The target is a type II secretion system protein GspE N-terminal domain-containing protein from Spirochaetota.

Target sequence, possibly a single domain: MKKKPAASRIGETLVRIGAMTEAQVKEVLYIQREKYNFEKMFGEIALELQLVDQETIEKILSGAYASPPGSP

Starting antibody Fv, numbered sequentially along each chain: VH: EVQLVESGGGLVQPGRSLRLSCAASGFTLSDFEMHWVRQVPGKGLEWVSGILREVPTGGYVKSVKGRFTISRDNAKNSLYLQMNSLRAEDTALYYCVKIEYISGGKNQDYSWGQGTLVTVSS VL: DIQMTQSPSTLSASVGDRVTITCRASQSISSNLAWYQQKPGKAPKFLIYKASNLARGTPSRFSGSGDGTEFSLTISSLQPDDFATYYCLENYYPHPTFGQGTKVEIK

Co-folded model of the target and the binder:
């Protein structure tokens, strides 16, 4: 399997931790593509849409929710 | 053939509630971002609330957050704004607005309704 | 919160005049600015998007310029049909912010 883009990995983490739904992640990706032509970061858009708070984004970017290899 | 028809405005006392409706025709409402924008007569426009295509939760301007709720009924192809705890400063002509993104963000097409007037007066 | 400020508030000009309206954003919006025209009793009409691109149906006498925080709308030769109020709008953020408007009066 090919590695997913970084934006997709952030979206997966947000769903896994319950901070966003899959539908919300798809909508942010749509806006990132269609409105911003990928010139604005996923987290920035999600924050501006009030779908997630700043603290959660900062924790993800720092690796706070990373899954260890072999995690259940 | 895109049409947006707002209704539900009227004269109400402060602290009361109103529900605005926007009936859409010529397109499927859930395929587009939908917004409420208001205009105090003789003044500029103010964004009030918006709802994403696939997401049932909406965004709100600070002055209405917690009092107004945007929603959508896909079966009726209609957008709603539930307005609770109305204040005099909510007096405005309320427009329903459809936004379409074109050419990777190089263009945005806005379709407007005719507006419905809300007057909040003691 | 971003604020959009237009100047002047009211502008009087004669048919054939070149007029310029300005719009200032309180923080950079890149080139994500649109201009709308509104006549009494009508909904806004989209004129210019992304600072300088004419919308479909916008007469070529209209032009827009600017980037960052400073933008302008110019009508090269004012026509009787151009009597209206003009608004700027930022669409860089998910939710638009509108300028307060500039009323153009034909002498």
């Amino acid at each position: 399997m090919k590695k997913k883009p970084a934006a997709s990995r952030i979206g997966e983490t947000l769903v896994r931790i319950g901070a966003m739904t899959e539908a919300q992640v798809k909508e942010v990706l749509y806006i990132q593509r269609e409105k911003y032509n990928f010139e604005k970061m996923f987290g920035e858009i999600a924050l501006e849409l009030q779908l997630v708070d700043q603290e959660t984004i900062e924790k993800i970017l720092s690796g706070a929710y990373a899954s260890p290899p072999g995690s259940p | 053939e895109v049409q947006l028809v707002e209704s539900g405005g009227g004269l109400v006392q402060p602290g009361r509630s109103l529900r605005l409706s926007c009936a859409a025709s010529g397109f499927t409402l859930s395929d587009f971002e939908m917004h409420w924008v208001r205009q105090v007569p003789g003044k500029g426009l103010e964004w009030v609330s918006g709802i994403l295509r696939e997401v049932p939760t909406g965004g709100y301007v600070k002055s209405v957050k917690g009092r107004f709720t945007i929603s959508r009924d896909n079966a009726k192809n209609s957008l709603y704004l539930q307005m609770n705890s109305l204040r005099a400063e909510d007096t405005a002509l309320y427009y329903c607005v459809k936004i379409e993104y074109i050419s990777g963000g190089k263009n945005q097409d806005y379709s407007w309704g005719q507006g419905t007037l809300v007057t909040v007066s003691s | 919160d971003i604020q959009m400020t237009q100047s002047p508030s009211t502008l009087s000009a004669s048919v054939g005049d070149r007029v310029t309206i300005t719009c200032r954003a309180s923080q950079s919006i890149s080139s994500n600015l649109a201009w709308y025209q509104q006549k009494p009793g009508k909904a806004p009409k989209f004129l210019i998007y992304k600072a300088s691109n004419l919308a479909r149906g916008t007469p070529s006498r209209f032009s827009g310029s600017g980037d960052g925080t400073e933008f302008s709308l110019t009508i090269s030769s004012l026509q009787p049909d151009d009597f209206a109020t003009y608004y700027c709008l930022e669409n860089y953020y998910p939710h638009p912010t509108f300028g307060q408007g500039t009323k153009v009066e034909i002498k």

All structures and binding changes described here are computational predictions, and none was measured in the lab.

## Round 1

Mutating heavy-chain glycine 104 to tryptophan, in CDR-H3, reduces predicted binding. The glycine lies lightly against target Arg33, Glu34, Lys35 and Asn37, whereas the variant cannot be placed on the target with confidence. The loop may lack room for a side chain here, or depend on glycine's flexibility.

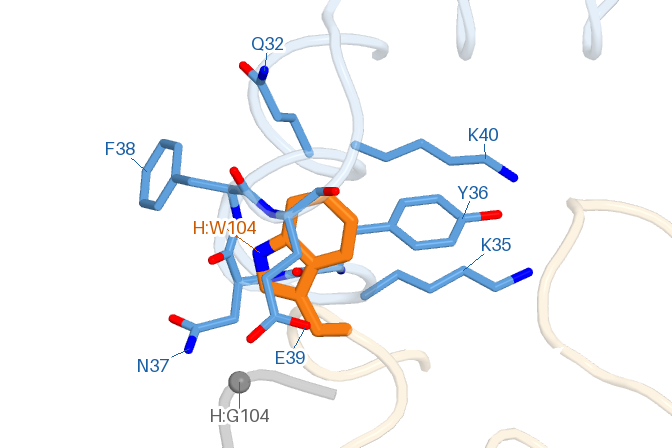
Heavy-chain glycine 104 (gray) to tryptophan (orange), with the variant laid onto the parent pose near target Lys35, Tyr36 and Asn37 (blue). In every panel, a dashed line is a polar contact in that particular model; the text counts only contacts that most of the models share.

## Round 2

With heavy-chain arginine 53 mutated to lysine in CDR-H2, predicted binding is essentially unchanged. Arginine rests against target Glu27 and Tyr30, and forms a salt bridge and a main-chain hydrogen bond with Glu27. Lysine keeps only the Tyr30 contact. The pose shifts, and new contacts with target Lys26, Tyr30 and Tyr36 may offset the losses. The parent sequence is retained.

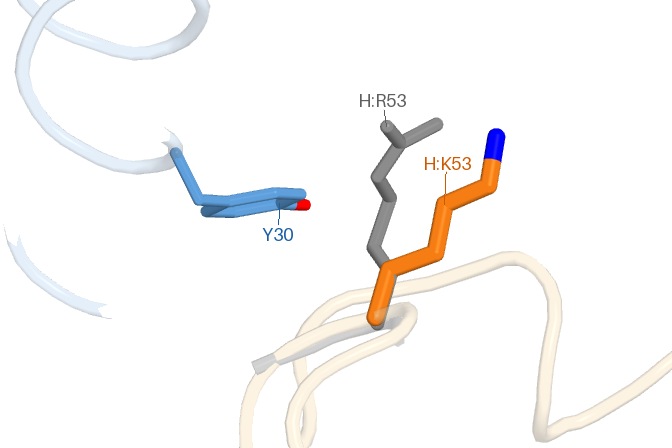
Heavy-chain arginine 53 to lysine beside target Tyr30, with the parent laid onto the new pose.

## Round 3

Light-chain asparagine 32 to tyrosine, in CDR-L1, improves predicted binding. Asparagine makes no consistent contact. Tyrosine packs against target Tyr36 and hydrogen-bonds to that residue's backbone and to target Glu39. Its ring and hydroxyl appear to provide both the reach and the polarity this surface needs. The variant becomes the parent sequence.

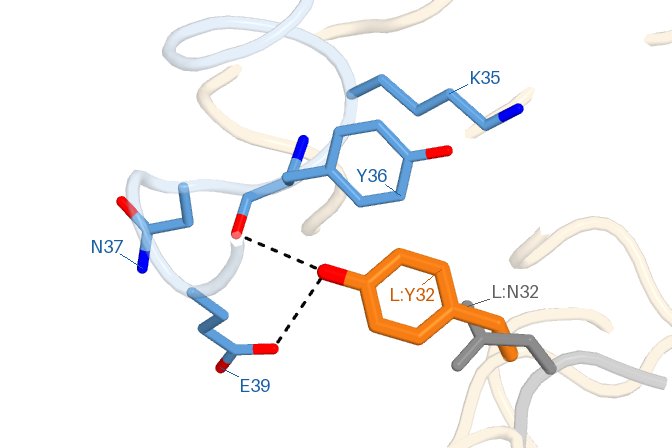
Light-chain asparagine 32 to tyrosine, with target Lys35, Tyr36, Asn37 and Glu39.

## Round 4

When heavy-chain leucine 52 is mutated to threonine, predicted binding is reduced. This CDR-H2 leucine spans target Glu27, Ile31 and Leu49, but the shorter threonine reaches only Glu27. Losing the two hydrophobic contacts probably explains the cost in this background, and leucine stays.

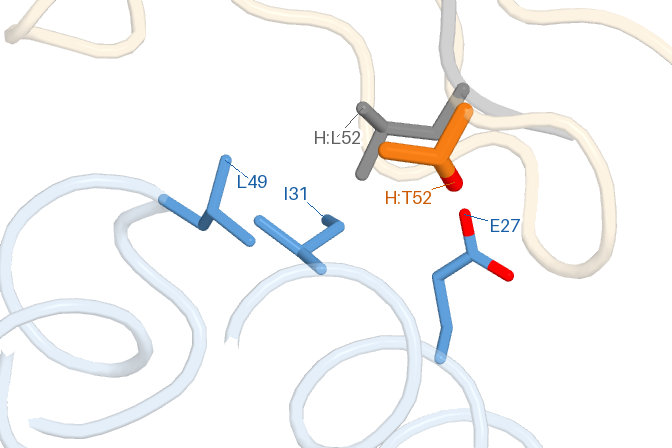
Heavy-chain leucine 52 to threonine, with target Glu27, Ile31 and Leu49.

## Round 5

This round combines heavy-chain leucine 52 to lysine, tyrosine 101 to glutamate and glycine 104 to arginine with light-chain tyrosine 93 to lysine. Predicted binding is reduced.

Light-chain Lys93, in CDR-L3, adds a salt bridge to target Glu48. On the heavy chain, however, Lys52 loses target Ile31 and Leu49, Glu101 keeps target Lys35 but loses Glu34, and Arg104 finds no stable partner. The lost packing may outweigh the new charge pair, although the individual effects cannot be separated.

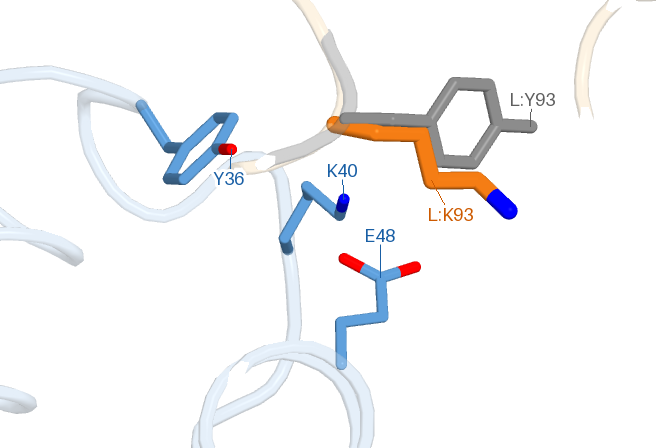
Light-chain tyrosine 93 to lysine, with target Tyr36, Lys40 and Glu48.

## Round 6

Mutation of light-chain proline 94 to phenylalanine leaves predicted binding about the same. Proline lies against target Glu48 and Leu49, and phenylalanine against Leu49 alone. The aromatic ring seems an acceptable partner for the leucine, but brings no net gain and is not adopted.

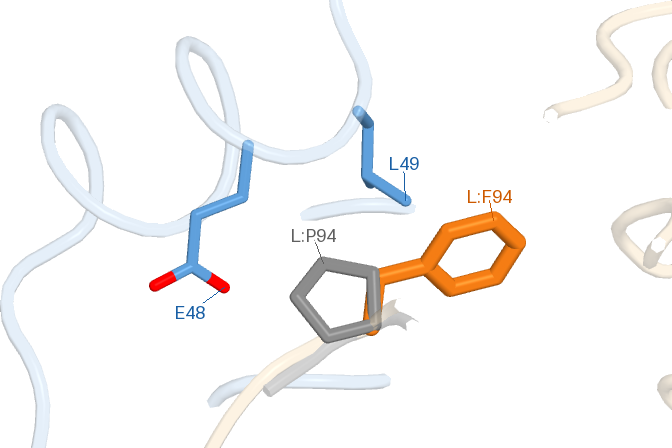
Light-chain proline 94 to phenylalanine, with target Glu48 and Leu49.

## Round 7

Light-chain tyrosine 32 to serine reduces predicted binding. The packing against target Tyr36 disappears, as do the hydrogen bonds to its backbone and to target Glu39. Serine also has a hydroxyl, but like the original asparagine it is probably too short to reach these partners. Tyrosine is kept.

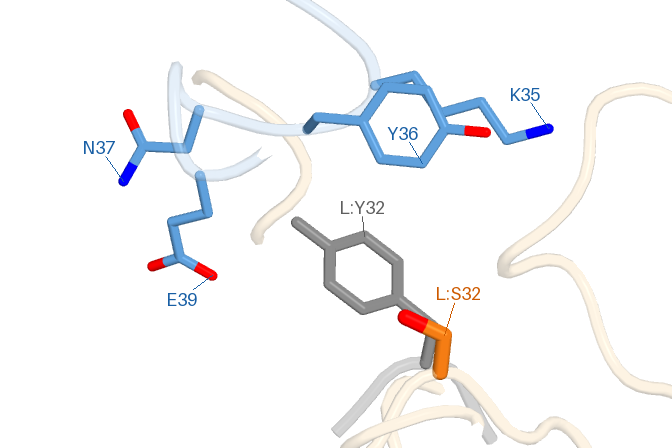
Light-chain tyrosine 32 to serine, with target Lys35, Tyr36, Asn37 and Glu39.

## Round 8

Heavy-chain leucine 52 to threonine and glutamate 54 to isoleucine are introduced with light-chain tyrosine 93 to serine and proline 94 to phenylalanine. Predicted binding is improved, and all four enter the parent sequence.

Heavy-chain Thr52 again contacts only target Glu27. Heavy-chain Ile54 now packs against Glu27 too, replacing an acid that only grazed it and may have been repelled. Light-chain Ser93 gives up close packing with target Glu48, while light-chain Phe94 lies against Glu48 and Leu49 and hydrogen-bonds through its main chain to target Tyr36 and Glu48.

Alone, the threonine was unfavorable and the phenylalanine neutral. The gain therefore presumably involves the other two mutations or their interplay, with the small serine perhaps letting CDR-L3 settle closer.

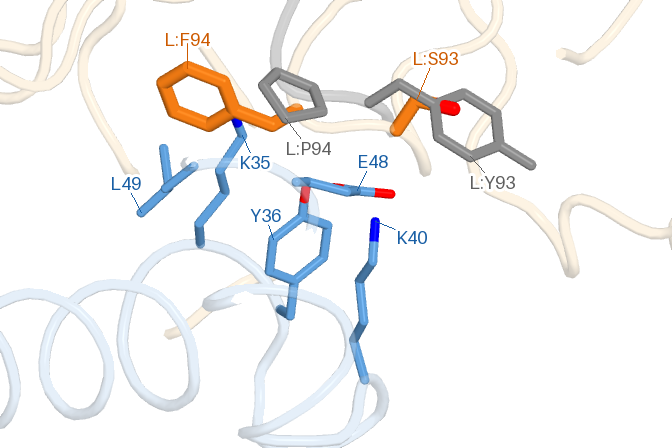
Light-chain proline 94 to phenylalanine and tyrosine 93 to serine, with target Tyr36, Lys40, Glu48 and Leu49.

## Round 9

With heavy-chain isoleucine 54 to leucine, tyrosine 101 to tryptophan and glycine 104 to arginine, plus light-chain serine 93 to arginine, predicted binding is reduced.

Heavy-chain Leu54 preserves the contact with target Glu27, and light-chain Arg93 forms a salt bridge with target Glu48. Heavy-chain Trp101 retains target Lys35 but loses Tyr30 and Glu34. Heavy-chain Arg104 presses against target Arg33 and Asn37, bringing two positive charges together. As in round 5, a bridge to Glu48 does not appear to compensate for disturbing CDR-H3.

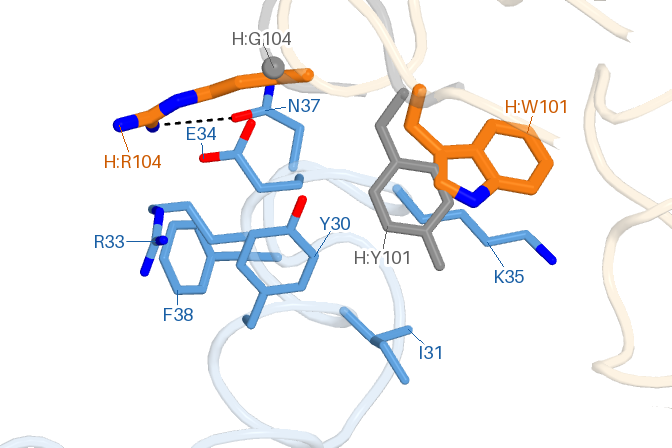
Heavy-chain glycine 104 to arginine and tyrosine 101 to tryptophan, with target Tyr30, Arg33, Glu34, Lys35 and Asn37.

## Round 10

The mutations are heavy-chain glutamate 33 to tyrosine, isoleucine 54 to lysine and glycine 58 to asparagine, and light-chain tyrosine 92 to aspartate. Predicted binding is greatly reduced.

In the parent sequence, heavy-chain Glu33 of CDR-H1 forms a salt bridge with target Lys35, Ile54 packs against target Glu27, and Gly58 skims target Gln50. Light-chain Tyr92 lies against target Lys40 and makes hydrogen bonds with target Tyr36, Lys40 and Glu44. The variant has no reliable pose, so the loss cannot be traced to one site.

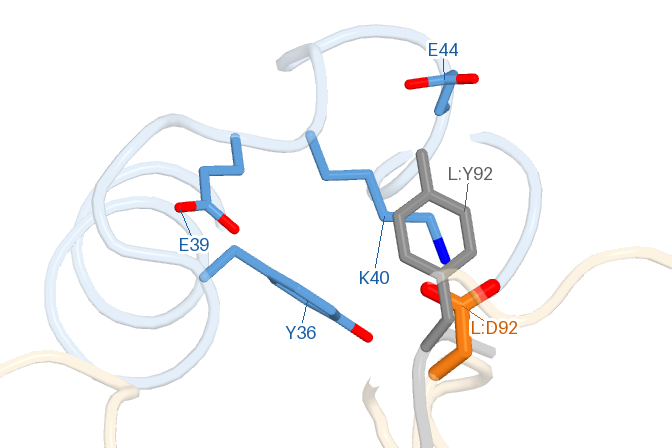
Light-chain tyrosine 92 to aspartate, with target Tyr36, Glu39, Lys40 and Glu44.

## Round 11

Heavy-chain leucine 29 to valine, isoleucine 102 to arginine and serine 103 to aspartate, together with light-chain proline 96 to glutamate, improve predicted binding. The set is carried forward.

None of the original residues contacts the target consistently, nor does heavy-chain Val29. Heavy-chain Arg102 and light-chain Glu96 now brush the oppositely charged target Glu34 and Lys35, respectively. Heavy-chain Asp103 hydrogen-bonds to Glu34 through its main chain, despite their like charges.

The unmutated heavy-chain Gly104 and Gly105 gain backbone-to-backbone hydrogen bonds with target Arg33, Glu34 and Lys35. This closer seating of CDR-H3 plausibly outweighs a lost salt bridge between light-chain Lys50 and target Glu39.

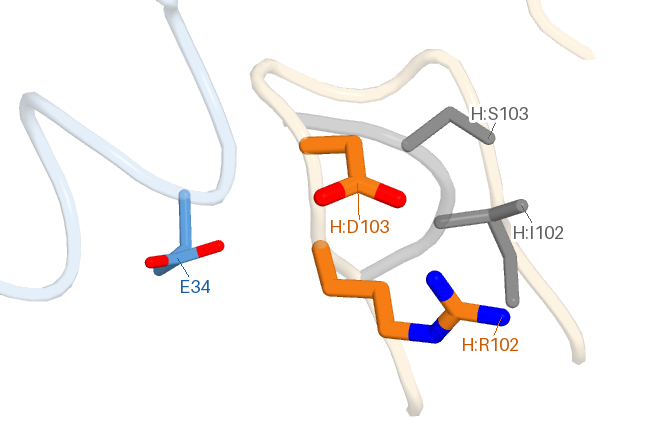
Heavy-chain serine 103 to aspartate and isoleucine 102 to arginine, beside target Glu34.

## Round 12

Three reversions, heavy-chain threonine 52 to leucine and arginine 102 to isoleucine and light-chain tyrosine 32 to asparagine, sharply reduce predicted binding.

Heavy-chain Leu52 regains target Ile31, and heavy-chain Ile102 stays in slight contact with target Glu34. Light-chain Asn32 loses the tyrosine's packing and hydrogen bonds at target Tyr36 and Glu39, and heavy-chain Gly105 loses its backbone bond to target Lys35. Rounds 3 and 7 make removal of the tyrosine a likely contributor.

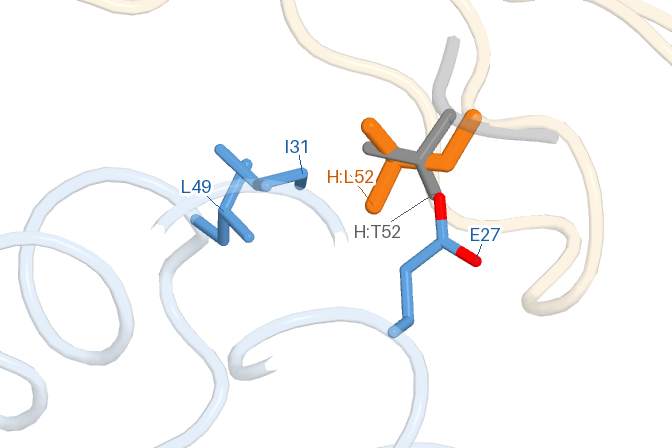
Heavy-chain threonine 52 to leucine, with target Glu27, Ile31 and Leu49.

## Round 13

Heavy-chain arginine 53 to leucine, aspartate 103 to proline and glycine 104 to aspartate are paired with light-chain serine 93 to glycine. The result is a large reduction in predicted binding.

Heavy-chain Leu53 keeps target Tyr30 but loses the salt bridge to Glu27, while light-chain Gly93 remains as peripheral as serine. Heavy-chain Pro103, Asp104 and Gly105 lose their main-chain hydrogen bonds to target Arg33, Glu34 and Lys35. Proline has no amide hydrogen and restricts the backbone, so together with the loss of glycine it may disrupt the loop's fit.

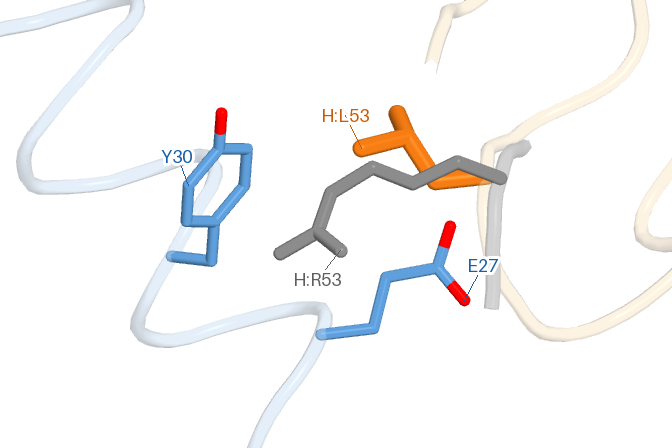
Heavy-chain arginine 53 to leucine, with target Glu27 and Tyr30.

## Round 14

Mutating heavy-chain proline 56 to glycine, glycine 58 to threonine and isoleucine 99 to valine improves predicted binding, giving a new parent sequence.

Direct contacts explain little: of the old and new residues, only Gly56 reaches the target, grazing Glu27. Nearby, heavy-chain Thr52 and the main chain of Ile54 gain hydrogen bonds to Glu27, and Ile54 adds packing against target Lys26. Heavy-chain Thr52 loses target Leu49, and Arg53 loses its salt bridge. The mutations may act indirectly by reshaping CDR-H2.

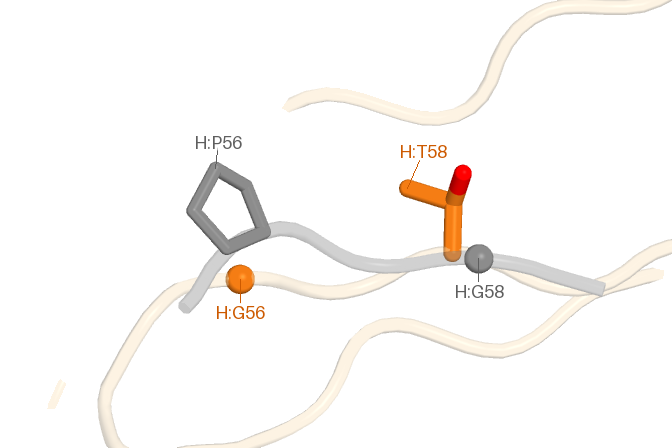
Heavy-chain proline 56 to glycine and glycine 58 to threonine, with no target residue close enough to be drawn.

## Round 15

After mutation of light-chain serine 93 to tyrosine, predicted binding is effectively unchanged. Both residues only skim target Lys35, Tyr36, Lys40 and Glu48. Heavy-chain Tyr101 gains target Tyr30, while light-chain Phe94 loses packing with Glu48. A small side chain at position 93 thus seems unnecessary in this background, though serine remains in the parent sequence.

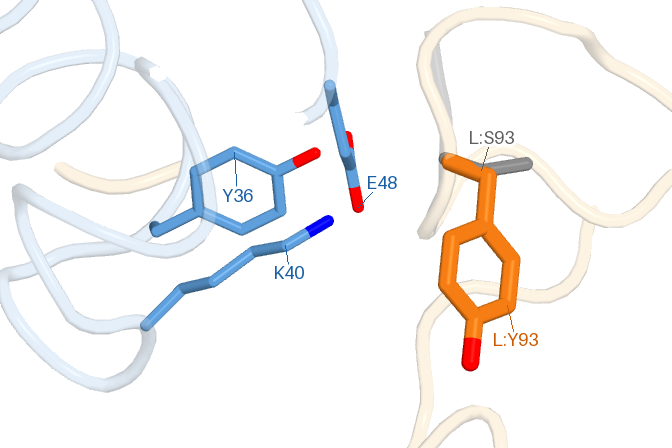
Light-chain serine 93 to tyrosine, with target Tyr36, Lys40 and Glu48.

## Round 16

Heavy-chain threonine 52 to glycine and aspartate 103 to glutamate, combined with light-chain tyrosine 92 to arginine and phenylalanine 94 to asparagine, strongly reduce predicted binding.

Heavy-chain Gly52 loses its hold on target Glu27, although Glu103 preserves the main-chain bond to target Glu34. Light-chain Arg92 gains a salt bridge to target Glu44, but gives up packing against Tyr36 and Lys40 and sits near the latter's positive charge. Light-chain Asn94 keeps target Leu49 and loses Glu48. The new charge pair appears a poor exchange for the contacts of two aromatic residues and the threonine.

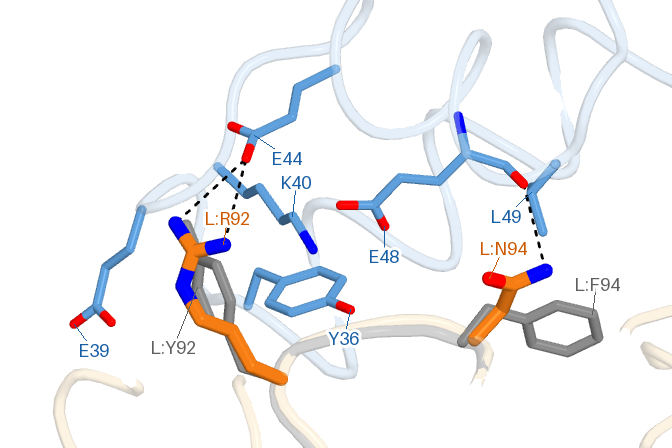
Light-chain tyrosine 92 to arginine and phenylalanine 94 to asparagine, with target Tyr36, Lys40, Glu44, Glu48 and Leu49.

## Round 17

For heavy-chain tyrosine 101 to isoleucine, predicted binding is about unchanged. Tyrosine lies against target Glu34 and Lys35, and isoleucine against Lys35 only. Light-chain Tyr32 trades hydrogen bonds with target Tyr36 and Glu39 for packing against Lys35. Neither an aromatic ring at position 101 nor those particular bonds seem essential. The mutation is not adopted.

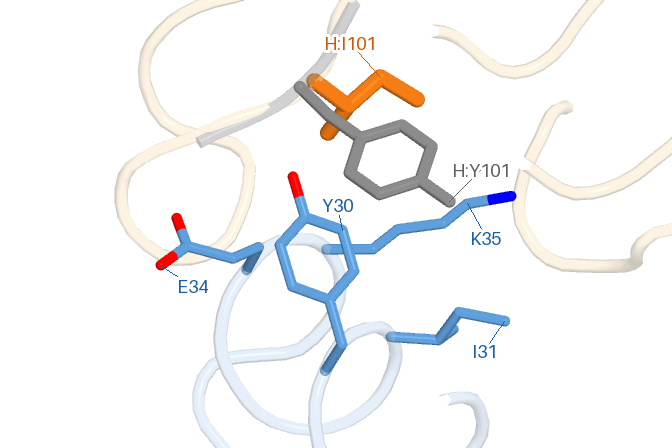
Heavy-chain tyrosine 101 to isoleucine, with target Tyr30, Ile31, Glu34 and Lys35.

## Round 18

When heavy-chain arginine 53 to tryptophan and isoleucine 54 to valine accompany light-chain tyrosine 32 to proline, predicted binding is greatly reduced.

In the parent sequence, the two heavy-chain residues cover target Lys26, Glu27 and Tyr30, while the light-chain tyrosine holds the region around target Tyr36. No dependable pose emerges for the variant, perhaps because both regions are disturbed at once.

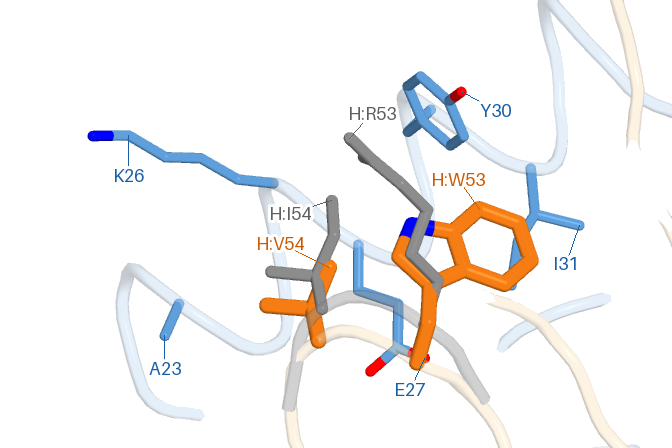
Heavy-chain isoleucine 54 to valine and arginine 53 to tryptophan, with target Lys26, Glu27 and Tyr30.

## Final design

The best design comes from round 14 and carries the mutations of rounds 3, 8, 11 and 14. Its predicted binding is greatly improved over the starting antibody, and its interface is modelled with confidence.

Final sequence: VH: EVQLVESGGGLVQPGRSLRLSCAASGFTVSDFEMHWVRQVPGKGLEWVSGITRIVGTTGYVKSVKGRFTISRDNAKNSLYLQMNSLRAEDTALYYCVKVEYRDGGKNQDYSWGQGTLVTVSS VL: DIQMTQSPSTLSASVGDRVTITCRASQSISSYLAWYQQKPGKAPKFLIYKASNLARGTPSRFSGSGDGTEFSLTISSLQPDDFATYYCLENYSFHETFGQGTKVEIK

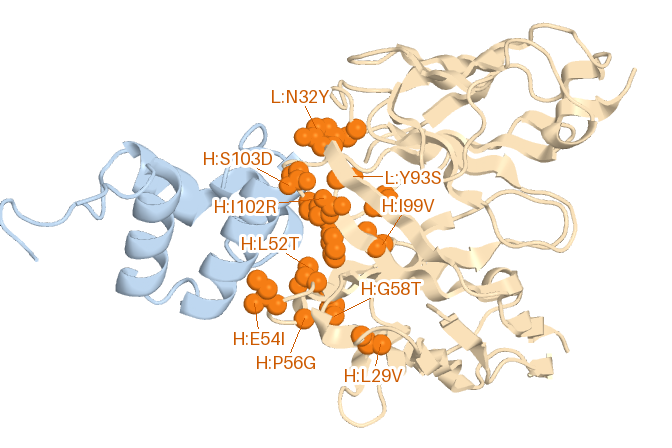
The final complex, with the target pale blue, the antibody pale orange and side chains that differ from the start as orange spheres.

## What the predictions favor

The clearest preference is for tyrosine at light-chain position 32, long enough to reach target Tyr36 and Glu39, where asparagine and serine fall short. In CDR-L3, light-chain Tyr92 covers target Tyr36 and Lys40, and Phe94 covers Glu48 and Leu49, although the support for these rings comes from combined mutations. Light-chain position 93 accepts serine or tyrosine.

On the helix around target Glu27, the predictions favor packing and hydrogen bonds from heavy-chain Thr52, Arg53, Ile54 and Val55. Position 52 depends on context, since threonine alone is less favorable than leucine. Lysine is tolerated at position 53, and the salt bridge there appears dispensable.

At target Glu34 and Lys35, the favored arrangement is close main-chain bonding from heavy-chain Asp103, Gly104 and Gly105, with tyrosine or isoleucine at position 101 against Lys35.

The predictions argue against replacing heavy-chain Gly104, since every variant doing so has reduced predicted binding, and more tentatively against proline beside it. They also disfavor giving up packing or main-chain hydrogen bonds to gain salt bridges with target Glu44 or Glu48.